# Editing a minibinder against a UspA family protein

The target is a UspA family nucleotide-binding protein from Methylacidiphilum.

Target sequence: MTLEKILVGYDGSEKAKKALSLALKMAKAWGSKITVLAVSHPPEFDQDTQFDLERRKIVSELKWAMEKAAEEKVEVEIKTTMGDPADNIIRLAREGKFDLVVLGRRGLSRIGYWLTGSVSERVLRHSPCSILIVE

Starting binder sequence: MRRRGFSEEEIRSREGERGYIEAQLRRFERYQERIREELEEALRRDDSEPSRIERVLLEAYLEMLDEEIERLKRRIRELQ

Predicted complex (target, then binder):
């Protein structure tokens, strides 16, 4: 087994930042490619306002992730999707043929909502590949 | 072998859902256009690291909107 492709679920929480930092170390050791995934909340009403507000939060947290990756001299791919976090993590892990999914256990999301215990639990039950949960 | 189409009630319900989805599609297309304009401006700036990061993030967001727009277009076709 090789560790070639790592998917990191990222919501800007402190636990997600710890998860990213660990994934960066693993990528450095194994020469792995990292995709950092942020999942946007679907807007309900008044879409222009909600889109712009959430976009700025997502961009800010992903900018931090890219800066951290650059400090570690690890290249990352950025992916954003819209919808339910667990569903998107599972789908991308399968479609992208990822070898490992790395998530923070839970915490207050800075991008919105999602890295909760229920998201981690659903990913654990349905993931097509190995999972690393970072406390 | 006989095939049944949709009832009148089903047709009206599907037309209502289609209208809602078409409105959502137009909103996403407007937002995508604004972000494309931001990307074009970012492409004209220097090659500094902050400028590169901004371009990468704008491109990722545009890709997300492309996927959502295609999903909505597919749903519209299904409701015809």

All structures and effects described here come from computation, not from experiment.

## Step 1: Glu49Lys

Binder Glu49, in the second helix, only grazes target Ala70. Reversing its charge with Glu49Lys moves predicted binding in neither direction. Lysine makes the same glancing contact, and an alanine side chain offers no charge to pair with, which probably explains the indifference. The starting sequence remains the working design.

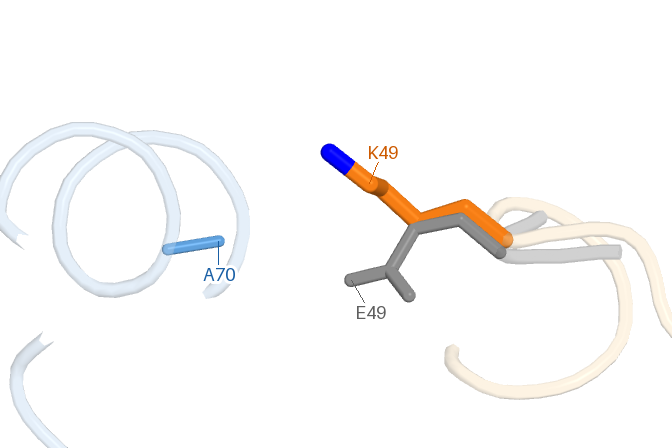
Glu49Lys beside target Ala70, with the old side chain in gray, the new one in orange and target residues in blue. These views use one predicted model apiece and draw its polar contacts as dashes; the discussion ignores those that don't recur across predictions.

## Step 2: Ile53Phe

Binder Ile53 rests against target Lys63 and Met66. For predicted binding, Ile53Phe is neutral. The ring keeps both contacts and also reaches target Glu67, so there appears to be room for a larger hydrophobic group but little reward for it. Ile53 stays.

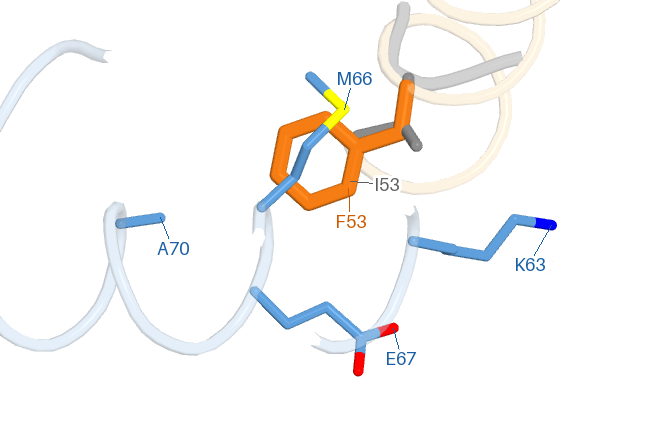
Ile53Phe with target Lys63, Met66, Glu67 and Ala70.

## Step 3: Glu63Pro

Binder Glu63 forms a salt bridge with target Lys79. When Glu63Pro is examined, predicted binding is diminished.

Proline makes no lasting contact. Binder Glu67 also loses its bridge to target Lys79, and binder Val56 leaves target Met66. New contacts, including binder Glu38 with target Arg56, do not compensate. Proline lacks both a charge and the backbone NH that a helix needs, so it may cost local shape as well as ion pairing. The edit is dropped.

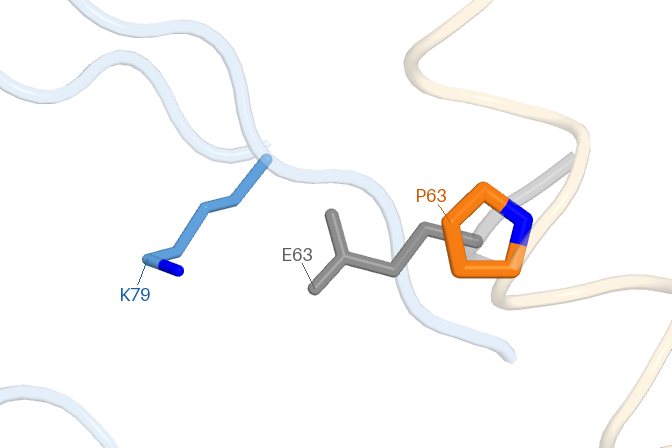
Glu63Pro with target Lys79.

## Step 4: Gln24Ser

Binder Gln24, in the first helix, has no regular partner on the target. After Gln24Ser, computed binding remains comparable. Serine finds no partner either, suggesting that the position contributes little to the interface. Gln24 is retained.

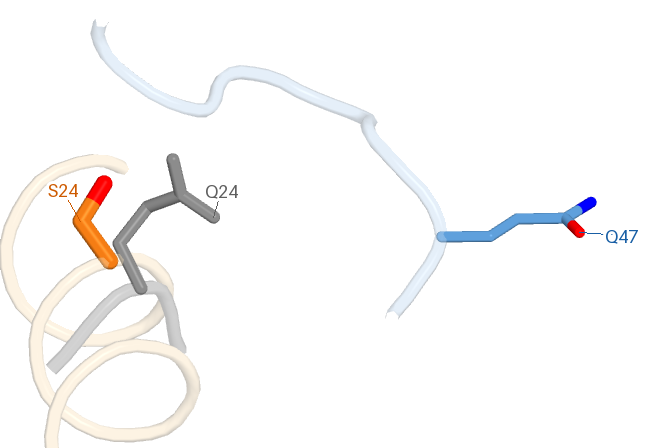
Gln24Ser with target Gln47.

## Step 5: Arg30Leu, Tyr31Ile, Glu49Asp, Glu67Arg

Binder Arg30 and Glu49 brush target Asp48 and Ala70, respectively. Binder Tyr31 lies against target Phe51 and Arg55, hydrogen bonding to the former's backbone and to the latter, while binder Glu67 pairs with target Lys79. If you make these four edits, predicted binding goes down.

Leu30 and Asp49 drift out of contact, and Ile31 keeps only target Phe51. Arg67 hydrogen bonds to the backbone of target Thr80 but brings positive charge close to target Lys79. Trading attraction for repulsion is a plausible cause, although no edit is tested alone. None is kept.

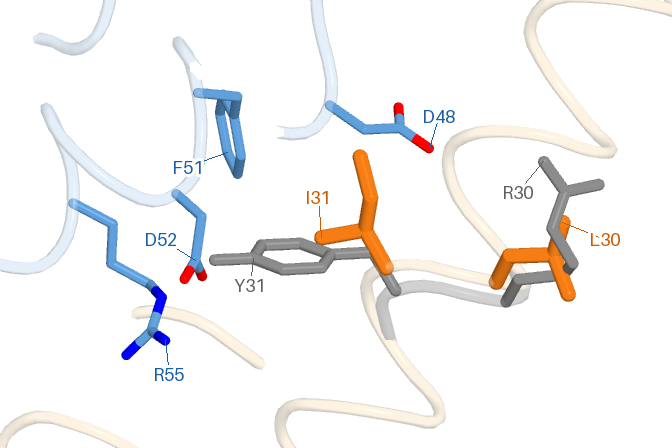
Tyr31Ile and Arg30Leu with target Asp48, Phe51, Asp52 and Arg55.

## Step 6: Tyr31Gln

Binder Tyr31, with its packing and hydrogen bonds at target Phe51 and Arg55, now changes alone. Tyr31Gln shifts predicted binding neither up nor down. Glutamine still touches target Phe51 but gives up the rest, so the tyrosine's hydrogen bonds seem less valuable than they look. The working design keeps Tyr31.

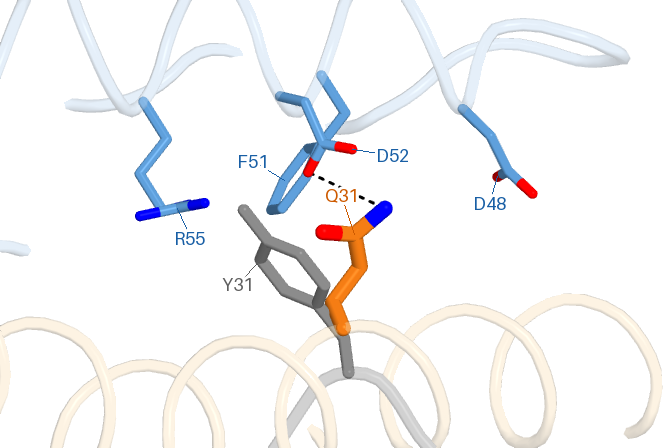
Tyr31Gln with target Asp48, Phe51, Asp52 and Arg55.

## Step 7: Arg27Met, Glu38Gln, Leu57Met, Glu68Lys

Binder Arg27 has no steady partner, Glu38 pairs with target Arg55, and Glu68 lies against target Met82. Binder Leu57 nestles among target Val59, Leu62, Lys63, Met66 and Ile78. For predicted binding, this set is severely detrimental.

The binder can no longer be placed reliably, so there are no new contacts to read. Removing a salt bridge while reshaping a central hydrophobic residue may be too much, but the blame cannot be assigned. The set is discarded.

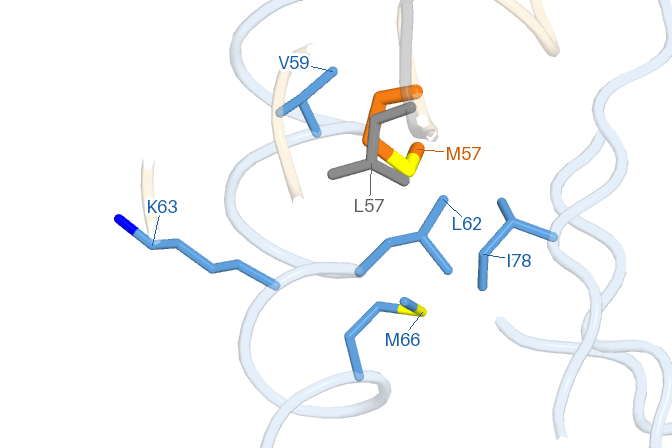
Leu57Met with target Val59, Leu62, Lys63, Met66 and Ile78.

## Step 8: Arg34Met, Leu57Met, Ala60Val, Tyr61Asn

Binder Arg34 makes no persistent contact, while Leu57 fills the patch around target Leu62. Binder Ala60 touches target Ile78 and has a backbone hydrogen bond to target Thr80, and binder Tyr61 leans on target Arg55. With these edits, predicted binding is sharply diminished.

Again the modelled placement is too uncertain to interpret. Valine might crowd the target's strand, and asparagine removes an aromatic surface. Leu57Met appears in both this collapse and the previous one, which makes it suspect without proving it responsible. Nothing carries forward.

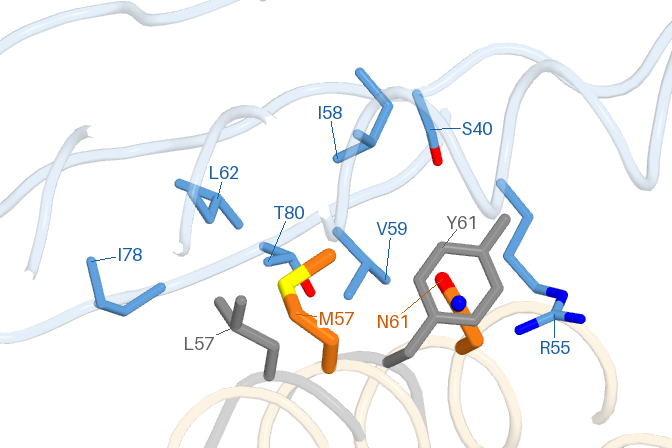
Leu57Met and Tyr61Asn with target Ser40, Arg55, Ile58, Val59, Leu62, Ile78 and Thr80.

## Step 9: Tyr61Phe

Binder Tyr61 contacts target Arg55, and Tyr61Phe removes only its hydroxyl. After this edit, predicted binding improves.

The ring keeps target Arg55 and adds target Ile58 and Thr80. Elsewhere, binder Ile35 gains target Phe51, while binder Arg34 approaches the like charge of target Arg55. A hydroxyl is costly to bury without a good partner, so the plain ring probably settles more easily into this largely nonpolar spot. Phe61 enters the working design.

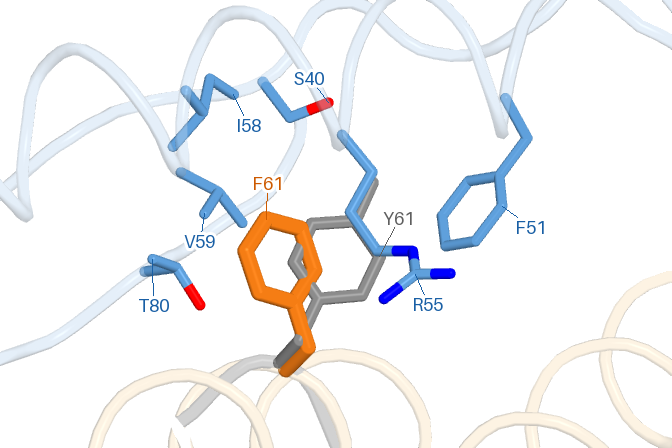
Tyr61Phe with target Ser40, Phe51, Arg55, Ile58, Val59 and Thr80.

## Step 10: Ile35Thr, Glu38Asp, Val56Thr, Leu57Ile

Binder Ile35 touches target Phe51 and Arg55, and binder Glu38 pairs with that arginine. Binder Val56 and Leu57 share target Met66 and Ile78, with Leu57 also reaching target Val59 and Leu62. If you make all four edits, predicted binding stays put.

Thr35 loses target Phe51 but hydrogen bonds to target Arg55, and Asp38 bridges to target Arg55 and Arg56. Thr56 merely skims target Met66, and Ile57 trades target Ile78 for Lys63. Binder Glu63 also releases target Lys79. Gains along the first helix may offset losses along the second. The working design is unchanged.

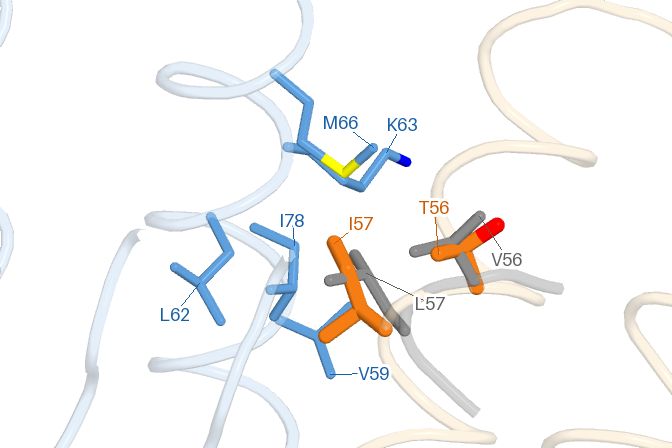
Leu57Ile and Val56Thr with target Val59, Leu62, Lys63, Met66 and Ile78.

## Step 11: Ala23Arg, Arg27Phe, Tyr31Gln, Pro50Asp

In the working design, binder Arg27 now touches target Phe45 and pairs with target Asp48, while binder Tyr31 contacts only target Phe51. Binder Ala23 and Pro50 have no steady partners. With these four edits, the direction of predicted binding is upward.

Phe27 gives up the salt bridge but spreads across target Pro43, Gln47, Asp48 and Phe51. Gln31 keeps target Phe51 and hydrogen bonds to target Asp48. Asp50 pairs with target Lys63, though near the like charge of target Glu67, and Arg23 stays unengaged. The broad aromatic contact and new polar links are plausible contributors, but the credit belongs to the set, particularly as Tyr31Gln alone was neutral earlier. All four join the working design.

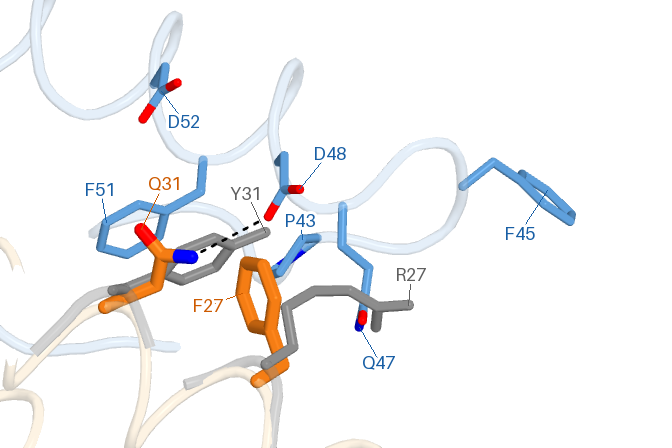
Arg27Phe and Tyr31Gln with target Pro43, Phe45, Gln47, Asp48, Phe51 and Asp52.

## Step 12: Arg34Val, Ile35Lys, Glu38Ala, Val56Ile

Binder Arg34 now pairs with target Asp52 while sitting near target Arg55. Binder Ile35 covers target Phe51 and Arg55, Glu38 bridges to target Arg55, and Val56 touches target Met66 and Ile78. For predicted binding, these edits are detrimental.

Val34 and Ala38 lose contact. Lys35 takes over the bridge to target Asp52 but leaves target Phe51 and sits against target Arg55. Ile56 loses target Ile78, and binder Gln31 loses its hydrogen bond. Facing the target's arginine with a positive charge and no acidic partner likely contributes. The set is dropped.

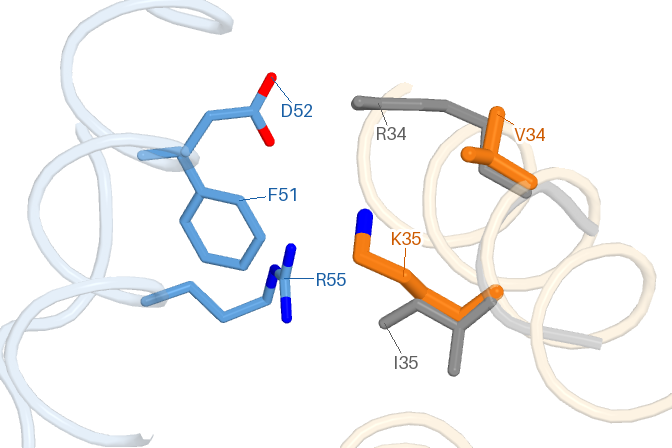
Ile35Lys and Arg34Val with target Phe51, Asp52 and Arg55.

## Step 13: Arg3Phe

Binder Arg3 lies in the N-terminal loop, without a target partner. When Arg3Phe is examined, predicted binding is unaffected. Phenylalanine finds nothing to touch, probably because it is too far away. Binder Arg34 moves away from target Arg55, with no evident benefit. Arg3 stays.

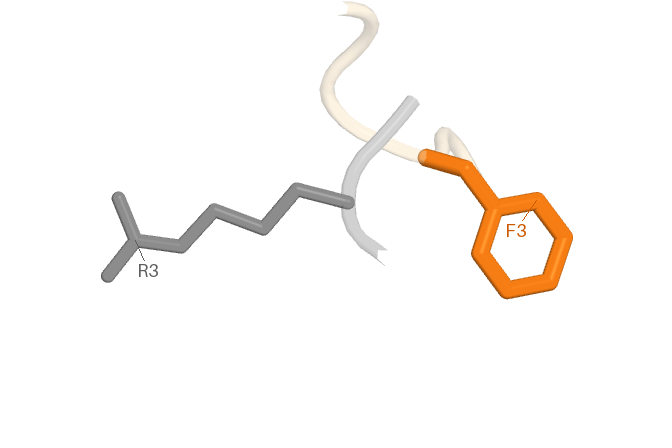
Arg3Phe, with the old binder laid onto the new pose and no target residue near enough to draw.

## Step 14: Arg4Leu

Neighboring binder Arg4 is also clear of the target. After Arg4Leu, computed binding remains comparable. Leucine makes no contact, and a hydrophobic group presumably helps only where it has a surface to cover. The edit is not adopted.

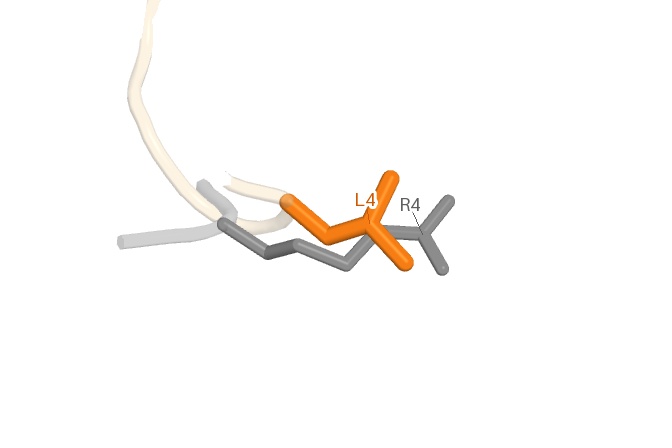
Arg4Leu, with no target residue near enough to draw.

## Step 15: Gln31Arg, Val56Met, Ala60Gln, Met64Ile

Binder Gln31 engages target Asp48 and Phe51, and Val56 touches target Met66 and Ile78. Along the target's strand, binder Ala60 has its backbone hydrogen bond to Thr80, and binder Met64 covers Thr80, Thr81 and Met82. If you make these edits, predicted binding goes down.

Much looks promising: Arg31 bridges to target Asp48 and Asp52, Gln60 hydrogen bonds to target Ile78 and Thr80, and Ile64 keeps the methionine's partners. However, Met56 only brushes target Ile78, binder Phe28 leaves target Pro43, and binder Arg34 loses target Asp52. The contacts do not clearly explain the decline, though the new polar links may not repay the lost packing. None of the edits is kept.

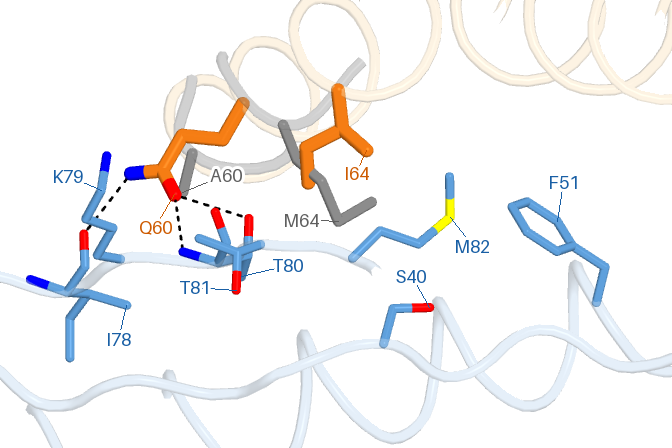
Met64Ile and Ala60Gln with target Ser40, Phe51, Ile78, Lys79, Thr80, Thr81 and Met82.

## Step 16: Arg2Ala

Binder Arg2 is another loop residue with no hold on the target. Arg2Ala sends predicted binding in neither direction. Alanine is equally unengaged, consistent with this end of the chain playing little part in recognition. Arg2 remains.

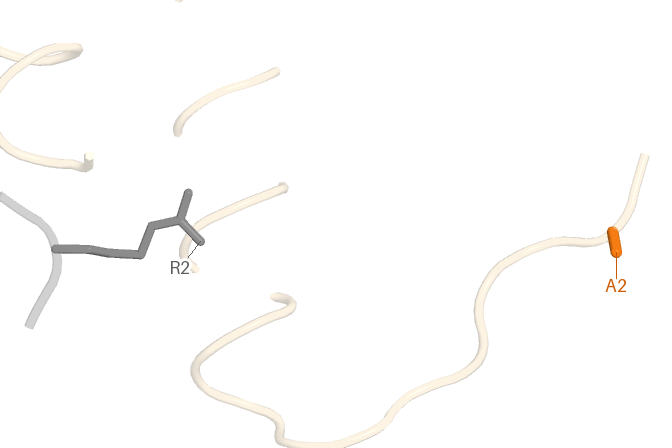
Arg2Ala, with the old binder laid onto the new pose and no target residue near enough to draw.

## Step 17: Asp50Lys, Phe61Leu, Glu63Asp, Glu68Asp

Binder Asp50 and Glu63 pair with target Lys63 and Lys79, respectively. Binder Phe61 now lies against target Arg55, Ile58 and Val59, and binder Glu68 touches target Met82. For predicted binding, this combination is strongly detrimental.

Lys50 and the shorter Asp63 both lose their salt bridges. Leu61 reaches only target Arg55, and binder Val56 slips off target Ile78, although Asp68 keeps target Met82. Losing ion pairs and central packing together probably accounts for the large drop. The set is discarded.

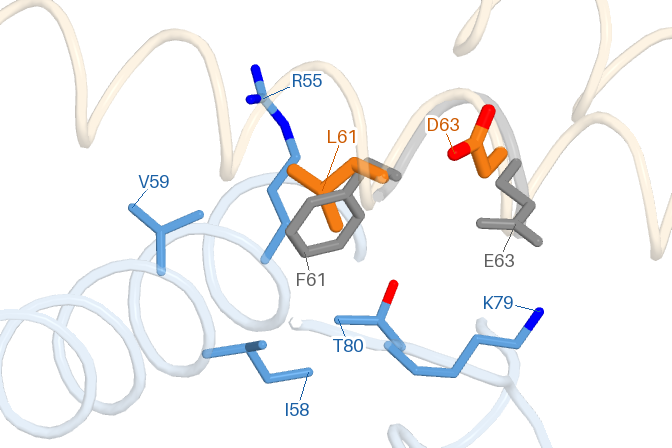
Phe61Leu and Glu63Asp with target Arg55, Ile58, Val59, Lys79 and Thr80.

## The resulting design

The best design is the one from step 11, carrying Ala23Arg, Arg27Phe, Tyr31Gln, Pro50Asp and Tyr61Phe. It is predicted to bind better than the start, and its interface is modelled with confidence.

Final binder sequence: MRRRGFSEEEIRSREGERGYIERQLRFFERQQERIREELEEALRRDDSEDSRIERVLLEAFLEMLDEEIERLKRRIRELQ

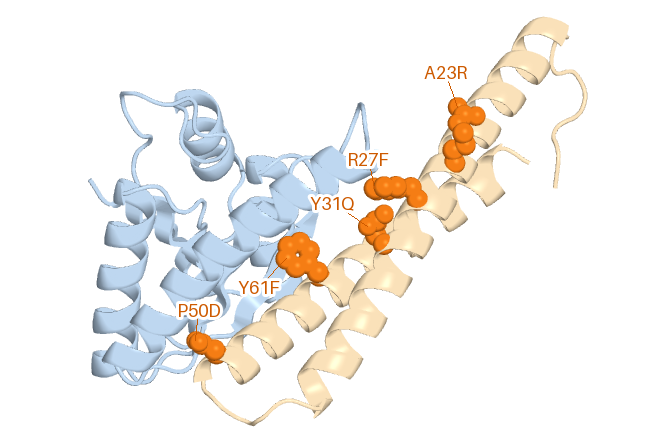
The whole final complex, with the target in pale blue, the binder in pale orange and side chains that differ from the start as orange spheres.

## What this target wants from a binder

The predictions favor a hydrophobic center on the binder's second helix. Binder Ile53, Val56 and Leu57 cover the patch formed by target Val59, Leu62, Met66 and Ile78, while binder Met64 and a small Ala60 lie along the strand around target Thr80. Binder position 61 does best as phenylalanine against target Arg55, Ile58 and Val59, the only gain traced to a single edit.

On the first helix, the favored design sets Phe27, Phe28 and Ile35 against the surface around target Pro43 and Phe51, with Gln31 hydrogen bonding to target Asp48. Complementary charges surround these contacts: binder Arg30 and Arg34 meet target Asp48 and Asp52, an acid at binder position 38 meets target Arg55, binder Asp50 meets target Lys63, and binder Glu63 and Glu67 meet target Lys79.

The predictions argue against proline at binder position 63. More tentatively, because these changes came in groups, they disfavor methionine at 57, smaller side chains at 61, removing the acid at 38, and positive charge at 35, 50 or 67. Edits at binder positions 2 to 4, 24 and 49 make little predicted difference, and extra hydrogen bonds or salt bridges do not by themselves promise a better design.